The starting design is a 70-residue minibinder that lays its first and third helices against a helix and neighbouring strands of its target, a DUF1543 domain-containing protein. All structures and outcomes here are computed predictions, untested by experiment.

Target: MPSLFMVMLGGRHARANTEVHDVVMAVGDTLEEVYPQLKQAWFGEAQGLHIDAWAKLSGVSSQGQNYQIHFTDAAPQPDDLKLYLINLGGYNASEFGELHRYEFVVAPNAVAAKQLGKQFIDRQWQKAHTDRVIDIDDCLAIDCVAGRYIHLIKGDFAETIWENTYLTVV

Starting binder: MSRSPRKGGISEAEERRLFMEAVDIAIDNPPELLRPGTPQHRRVMEIAALYSPETEPIIRWLLRKGARKQ

A model of the two together, with the target as the first chain:
Amino acid sequence: MPSLFMVMLGGRHARANTEVHDVVMAVGDTLEEVYPQLKQAWFGEAQGLHIDAWAKLSGVSSQGQNYQIHFTDAAPQPDDLKLYLINLGGYNASEFGELHRYEFVVAPNAVAAKQLGKQFIDRQWQKAHTDRVIDIDDCLAIDCVAGRYIHLIKGDFAETIWENTYLTVV
Amino acid sequence: MSRSPRKGGISEAEERRLFMEAVDIAIDNPPELLRPGTPQHRRVMEIAALYSPETEPIIRWLLRKGARKQ
Repeated sequence: MPSLFMVMLGGRHARANTEVHDVVMAVGDTLEEVYPQLKQAWFGEAQGLHIDAWAKLSGVSSQGQNYQIHFTDAAPQPDDLKLYLINLGGYNASEFGELHRYEFVVAPNAVAAKQLGKQFIDRQWQKAHTDRVIDIDDCLAIDCVAGRYIHLIKGDFAETIWENTYLTVV
Repeated sequence: MSRSPRKGGISEAEERRLFMEAVDIAIDNPPELLRPGTPQHRRVMEIAALYSPETEPIIRWLLRKGARKQ
């Protein structure tokens, strides 16, 4: 059963003064298996493309419900629950530039996904006085990955495996 | 028992509630409703004024960012 990979890519772009990054989705059984998908998704120069972080997800929890992530050739129905990636923006006066975190929610539409994303802001307030996650910059529907559709099935799933790293994509 | 909180401040529960109100206003409204002169802008600025110098800039930043979203 393939898993969803969320991968933070880094590298160069001809019109950027500094290193650029993106968060991309891929599907496979192992990280190395998805390298061709990462190369295809990367918008920058092929030379120097690397992985800064990756996560392997068999499912997600949202609003106390566990969902398995399945991949099929069947297009989803309009009413189906969808997977969304929330790009949370943060502020810390001691840090140069905006900070970002990435969380998944399950929702019927983007408006609902955005409302659910606010819970991560509230949760951060409760836990930490130095972590200033306070905005939602993006709410991205993840419905098709590498030509396969995501379907969410209620049920338990294997724990997410993730790593901050520095791996050359070759 | 040791004395902890500053007198005259808002409670932590009230502070959290007001913070999330400011977040809701800034996130849920289009940029034109977040500019100076709107009720939304005034409300977020009122909330910001209740916070310490460490936290007030965060709420003001959120408001400025919301007012400038494309």

Below, residues numbered up to 70 are the binder's, and all higher numbers are the target's.

In trial 1, what happens with Leu62 to Val and Lys65 to Val, in the third helix? Leu62 rests on the target's Ile134 and Asp135, while Lys65 forms salt bridges with Glu98, Asp135 and Asp137.

Result: Predicted affinity falls, and no reliable pose emerges. Losing a positive charge beside that acidic cluster is a plausible cause, though either substitution could contribute.

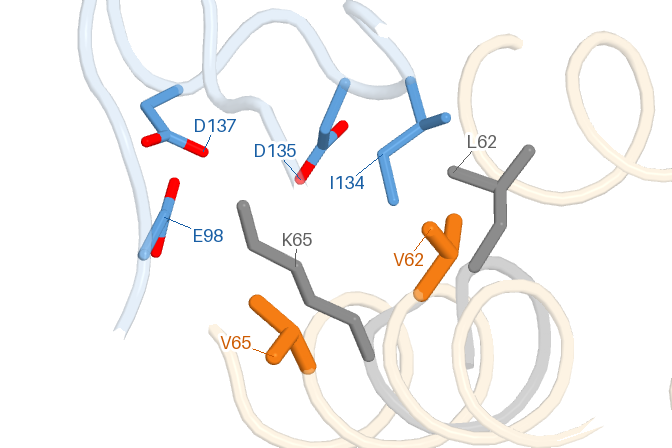
Lys65 to Val and Leu62 to Val (old side chains gray, new orange) near target Glu98, Ile134, Asp135 and Asp137 (blue). Dashes in these pictures mark polar contacts in a single prediction; the description keeps to bonds found in a majority of the models.

How do Val23 to Phe and Ile27 to Val, in the first helix, fare in trial 2? Val23 touches the target's Ile121, and Ile27 nestles among Lys114, Lys118, Asp135 and Ile136.

Result: The variant is inferior by the score, its placement uncertain. Phenylalanine may crowd one site, or valine underfill the other.

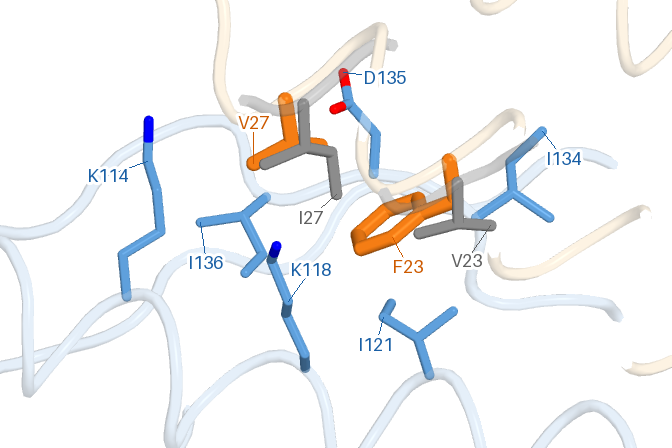
Val23 to Phe and Ile27 to Val near target Lys114, Lys118 and Ile121.

What about trial 3, Arg16 to Gln and Met20 to Tyr? Arg16 pairs with the target's Asp122 and leans on Trp125; Met20 touches Ile121 and Asp122.

Result: Predicted affinity is about level, so neither is kept. Gln16 retains Trp125 but loses the salt bridge. Tyr20 reaches Arg123 and hydrogen bonds to the Asp122 backbone, perhaps compensating.

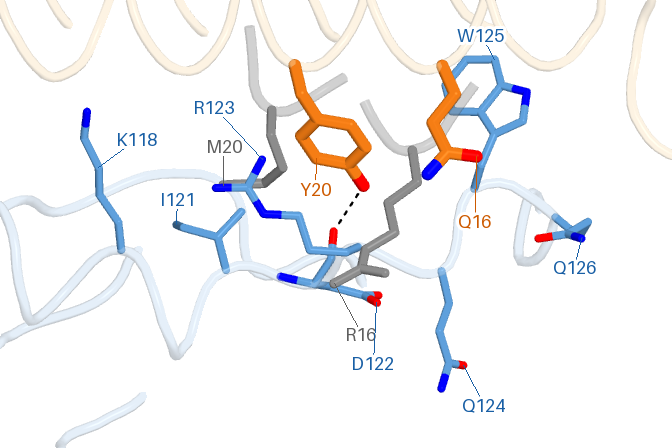
Arg16 to Gln and Met20 to Tyr near target Asp122, Arg123 and Trp125.

What if trial 4 combines Arg16 to Gln with Val23 to Arg, changing the partners of target Asp122 and Ile121?

Result: A predicted loss, with no dependable pose. Since Gln16 is tolerated in trial 3, suspicion falls on placing a long, charged arginine against nonpolar Ile121.

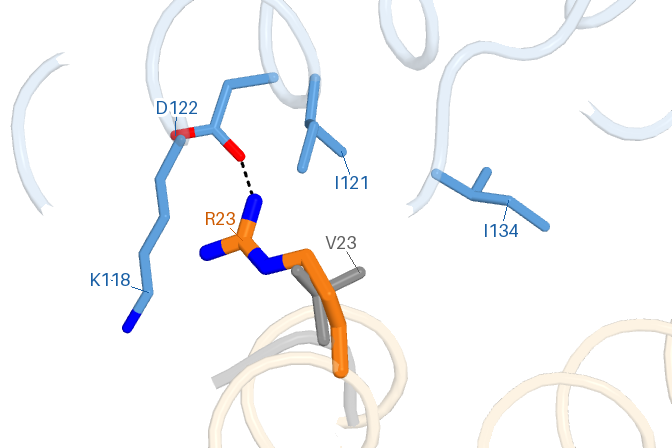
Val23 to Arg near target Lys118, Ile121 and Ile134.

How does Ile27 to Trp do alone in trial 5? Besides its side-chain packing, Ile27 makes a backbone hydrogen bond to target Lys114.

Result: Predicted affinity is lower, and the binder cannot be placed confidently. The indole ring is probably too bulky for this site.

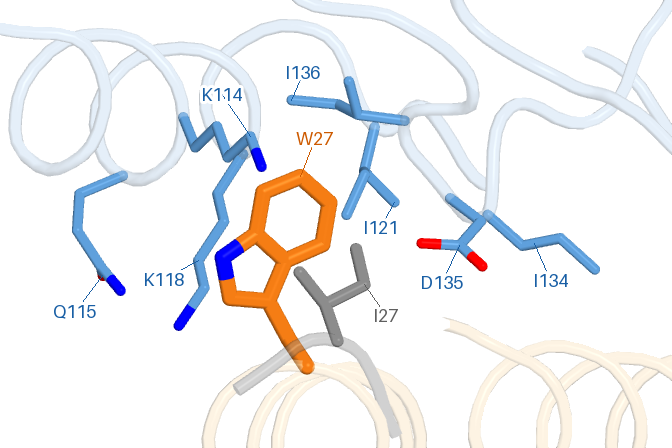
Ile27 to Trp near target Lys114, Lys118 and Ile136.

What comes of Asp28 to His and Ile58 to Lys in trial 6? Asp28 pairs with target Lys118 and hydrogen bonds to Gln115; Ile58, in the third helix, lies against Tyr91 and Ile134.

Result: The pair is inferior by the score and leaves the pose unresolved. Removing a complementary charge or putting charge into nonpolar packing could each explain it.

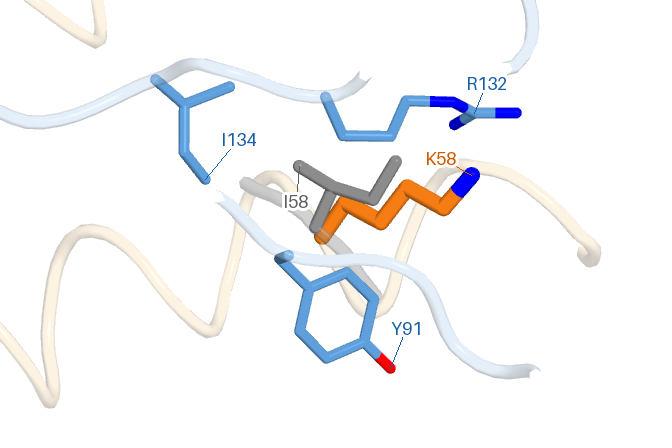
Ile58 to Lys, laid onto the earlier pose, near target Tyr91, Arg132 and Ile134.

What does Lys69 to Gln do in trial 7? This lysine, in the binder's tail, forms a salt bridge with target Asp135.

Result: Predicted affinity hardly moves, and the substitution is dropped. The bridge may be dispensable, although the variant's pose is too uncertain to tell.

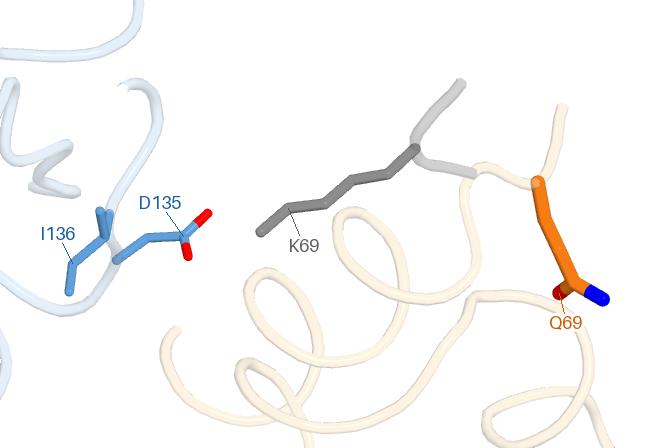
Lys69 to Gln, laid onto the earlier pose, near target Asp135 and Ile136.

And Ile58 to Leu in trial 8, at the contact with target Tyr91 and Ile134?

Result: The designs are comparable by the score, so isoleucine stays. Leucine keeps Tyr91 and exchanges Ile134 for Arg132, apparently an even trade.

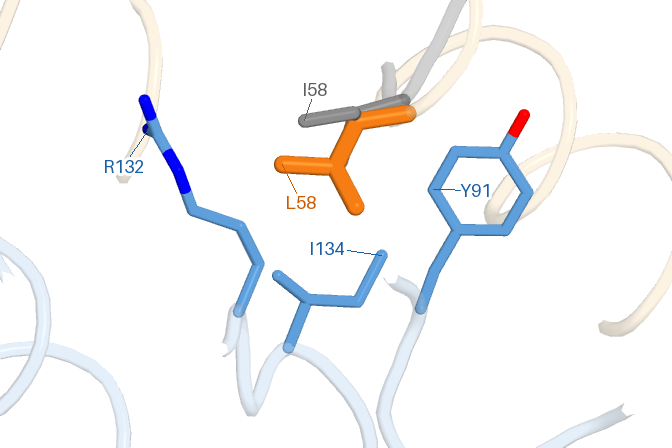
Ile58 to Leu near target Tyr91, Arg132 and Ile134.

Where do Phe19 to Met and Ile27 to Leu lead in trial 9? Phe19 touches target Trp125 and Ile134, while Ile27 sits by Lys114 and Lys118.

Result: There is no clear predicted change, and neither is adopted. Similarly sized hydrophobic residues may be acceptable, but no trustworthy pose shows how.

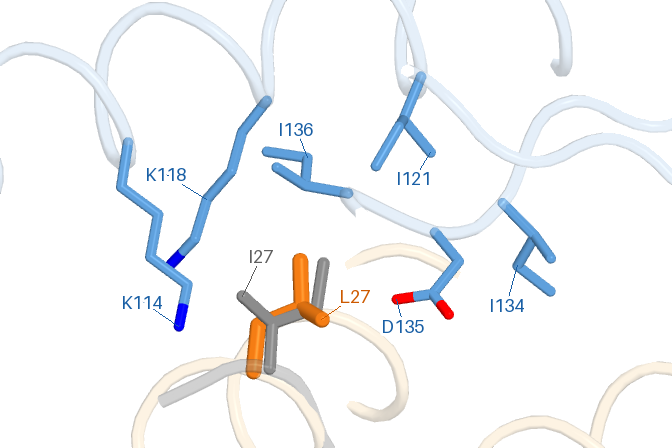
Ile27 to Leu near target Lys114, Lys118 and Ile136.

What follows from Pro57 to Glu and Lys65 to Tyr in trial 10? Pro57 only grazes target Tyr91; Lys65 faces the acidic cluster.

Result: Predicted affinity falls, with no settled pose. As in trial 1, losing the salt bridges of Lys65 is a likely cause, though not an isolated one.

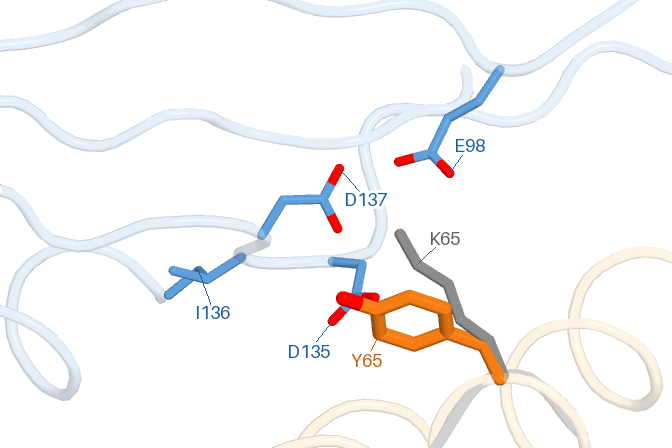
Lys65 to Tyr, laid onto the earlier pose, near target Glu98, Asp135 and Asp137.

How about Met20 to Ala and Leu62 to Phe in trial 11? Met20 covers target Ile121 and Asp122, and Leu62 covers Ile134 and Asp135.

Result: This is a predicted loss, and the geometry is unclear. Alanine may leave a gap, or the rigid ring may crowd the target's strand.

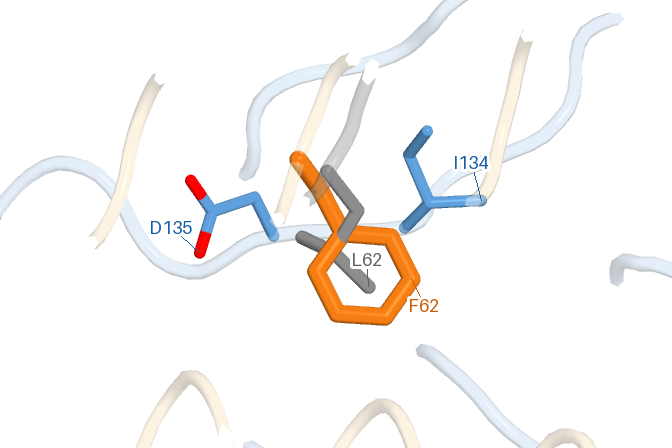
Leu62 to Phe near target Ile134 and Asp135.

Still working from the starting design, what does trial 12 get from Ile58 to Met, beside target Tyr91 and Ile134?

Result: Predicted affinity rises, making this the best design so far. Methionine keeps both contacts and adds Arg132; elsewhere, Pro57 settles against Tyr91 and Ile27 loses Ile136. A flexible, uncharged chain seems able to span a patch that isoleucine and leucine each cover only partly.

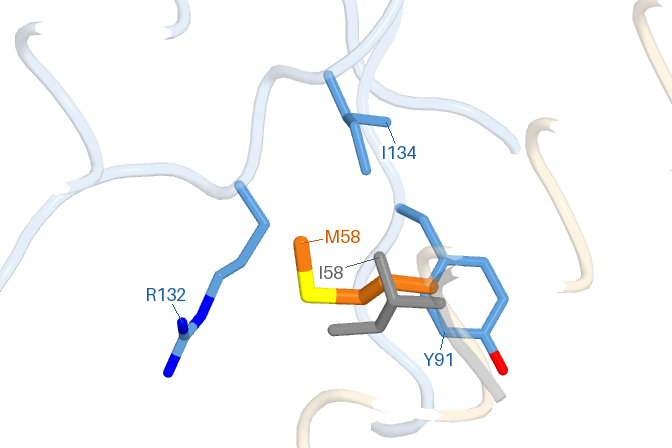
Ile58 to Met near target Tyr91, Arg132 and Ile134.

With Met58 carried forward, what do Leu62 to Ile and Lys69 to Arg bring in trial 13? Leu62 touches target Ile134 and Asp135, while Lys69 engages Asp135 and the Ile136 backbone.

Result: The variant is inferior by the score. Ile62 keeps the same partners, but Arg69 loses both of its own and approaches the positive Lys114, which suggests repulsion.

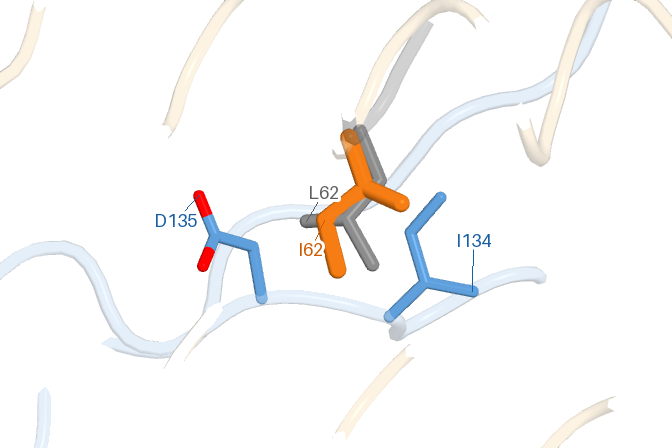
Leu62 to Ile near target Ile134 and Asp135.

What happens in trial 14 with Pro57 to Glu and Gly66 to Arg? Pro57 now rests on target Tyr91, and Gly66 has no lasting contact.

Result: A predicted gain, and both are kept. Glu57 lies against Tyr91 and hydrogen bonds to it. Arg66 takes over the Asp135 salt bridge from Lys69 and bonds to the Ile136 backbone. Together these additions presumably outweigh the nearness of Arg66 to Lys114.

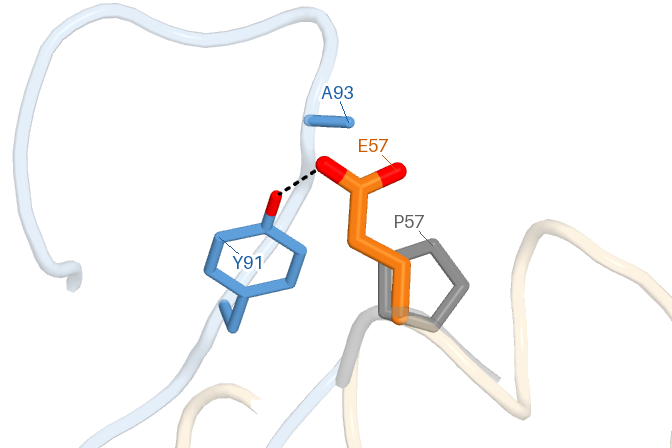
Pro57 to Glu near target Tyr91 and Ala93.

How do Val23 to Ala and Tyr51 to Val compare in trial 15? Val23 now touches target Ile121 and Ile134, and Tyr51, in a loop, meets Trp125.

Result: Predicted affinity is lower than for the best design so far. Ala23 merely brushes Ile134, and Val51 loses Trp125, so reduced packing may be responsible. Binder Arg3 also drifts near the like-charged Arg132.

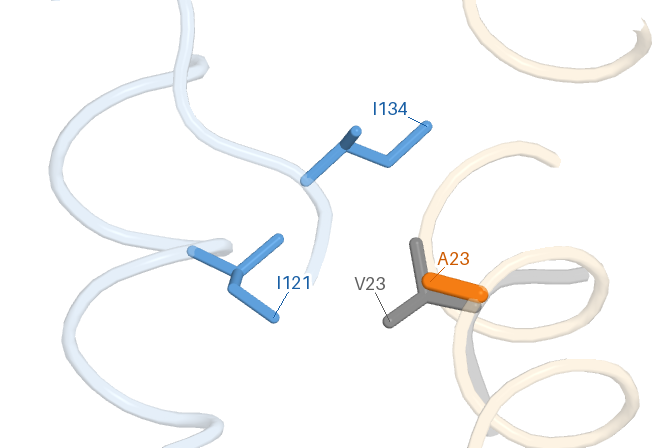
Val23 to Ala near target Ile121 and Ile134.

What of Ser11 to Thr in trial 16, at a loop position with no stable target contact?

Result: Predicted affinity is essentially unchanged, and serine stays. Threonine finds no partner either, which probably explains why.

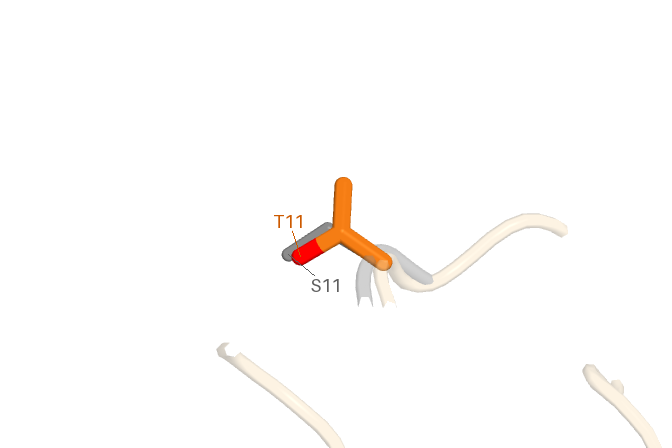
Ser11 to Thr, with no target residue close enough to draw.

What do Tyr51 to Ala and Lys69 to Met yield in trial 17? Tyr51 touches target Trp125, and Lys69 now hydrogen bonds to the Asp137 backbone.

Result: The variant is superior by the score, and both are kept. Neither new residue holds a target contact, so the effect may be indirect. Binder Glu12 and Thr55 gain contacts with Trp125, and Met20 with Lys118, while Phe19 and Val23 leave Ile134 and Glu57 loses its bond to Tyr91. Losing Tyr51 is tolerated here, which hints that Ala23 is the costlier part of trial 15.

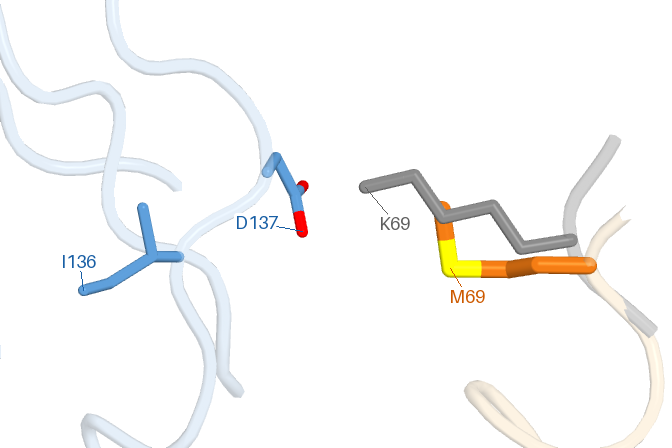
Lys69 to Met near target Ile136 and Asp137.

The overall best design combines Tyr51 to Ala, Pro57 to Glu, Ile58 to Met, Gly66 to Arg and Lys69 to Met. Its interface is confidently modelled, and its predicted affinity is far higher than at the start.

Final binder: MSRSPRKGGISEAEERRLFMEAVDIAIDNPPELLRPGTPQHRRVMEIAALASPETEEMIRWLLRKRARMQ

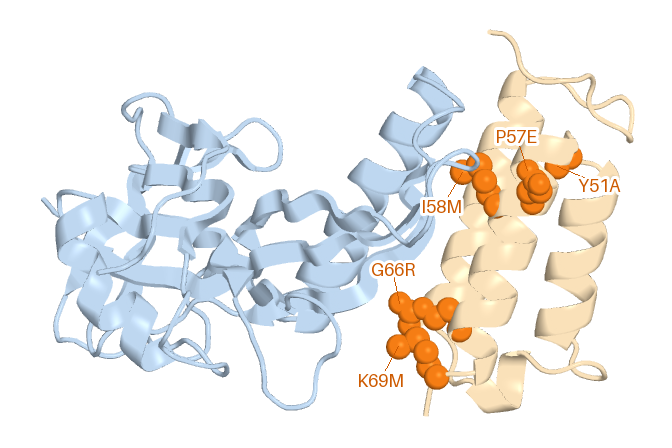
The final complex, with the target pale blue, the binder pale orange and the substituted side chains as orange spheres.

So what does this target want? The predictions favor a hydrophobic centre, with binder Phe19, Met20, Val23, Ile27, Met58, Trp61 and Leu62 covering the surface around target Ile121, Trp125 and Ile134. Methionine at 58 is the only substitution shown to give a predicted gain alone.

Around that centre they favor complementary charge: binder Lys65 and Arg66 at the acidic cluster around Asp135, Asp24 and Asp28 at Lys118, and Glu57 at Arg132. Positions 51 and 69 appear not to need direct contact. Although mostly drawn from paired substitutions, the predictions argue against large rings at 23, 27 or 62, charge at 23 or 58, trimming 20 or 23 to alanine, and giving up the positive charge at 65.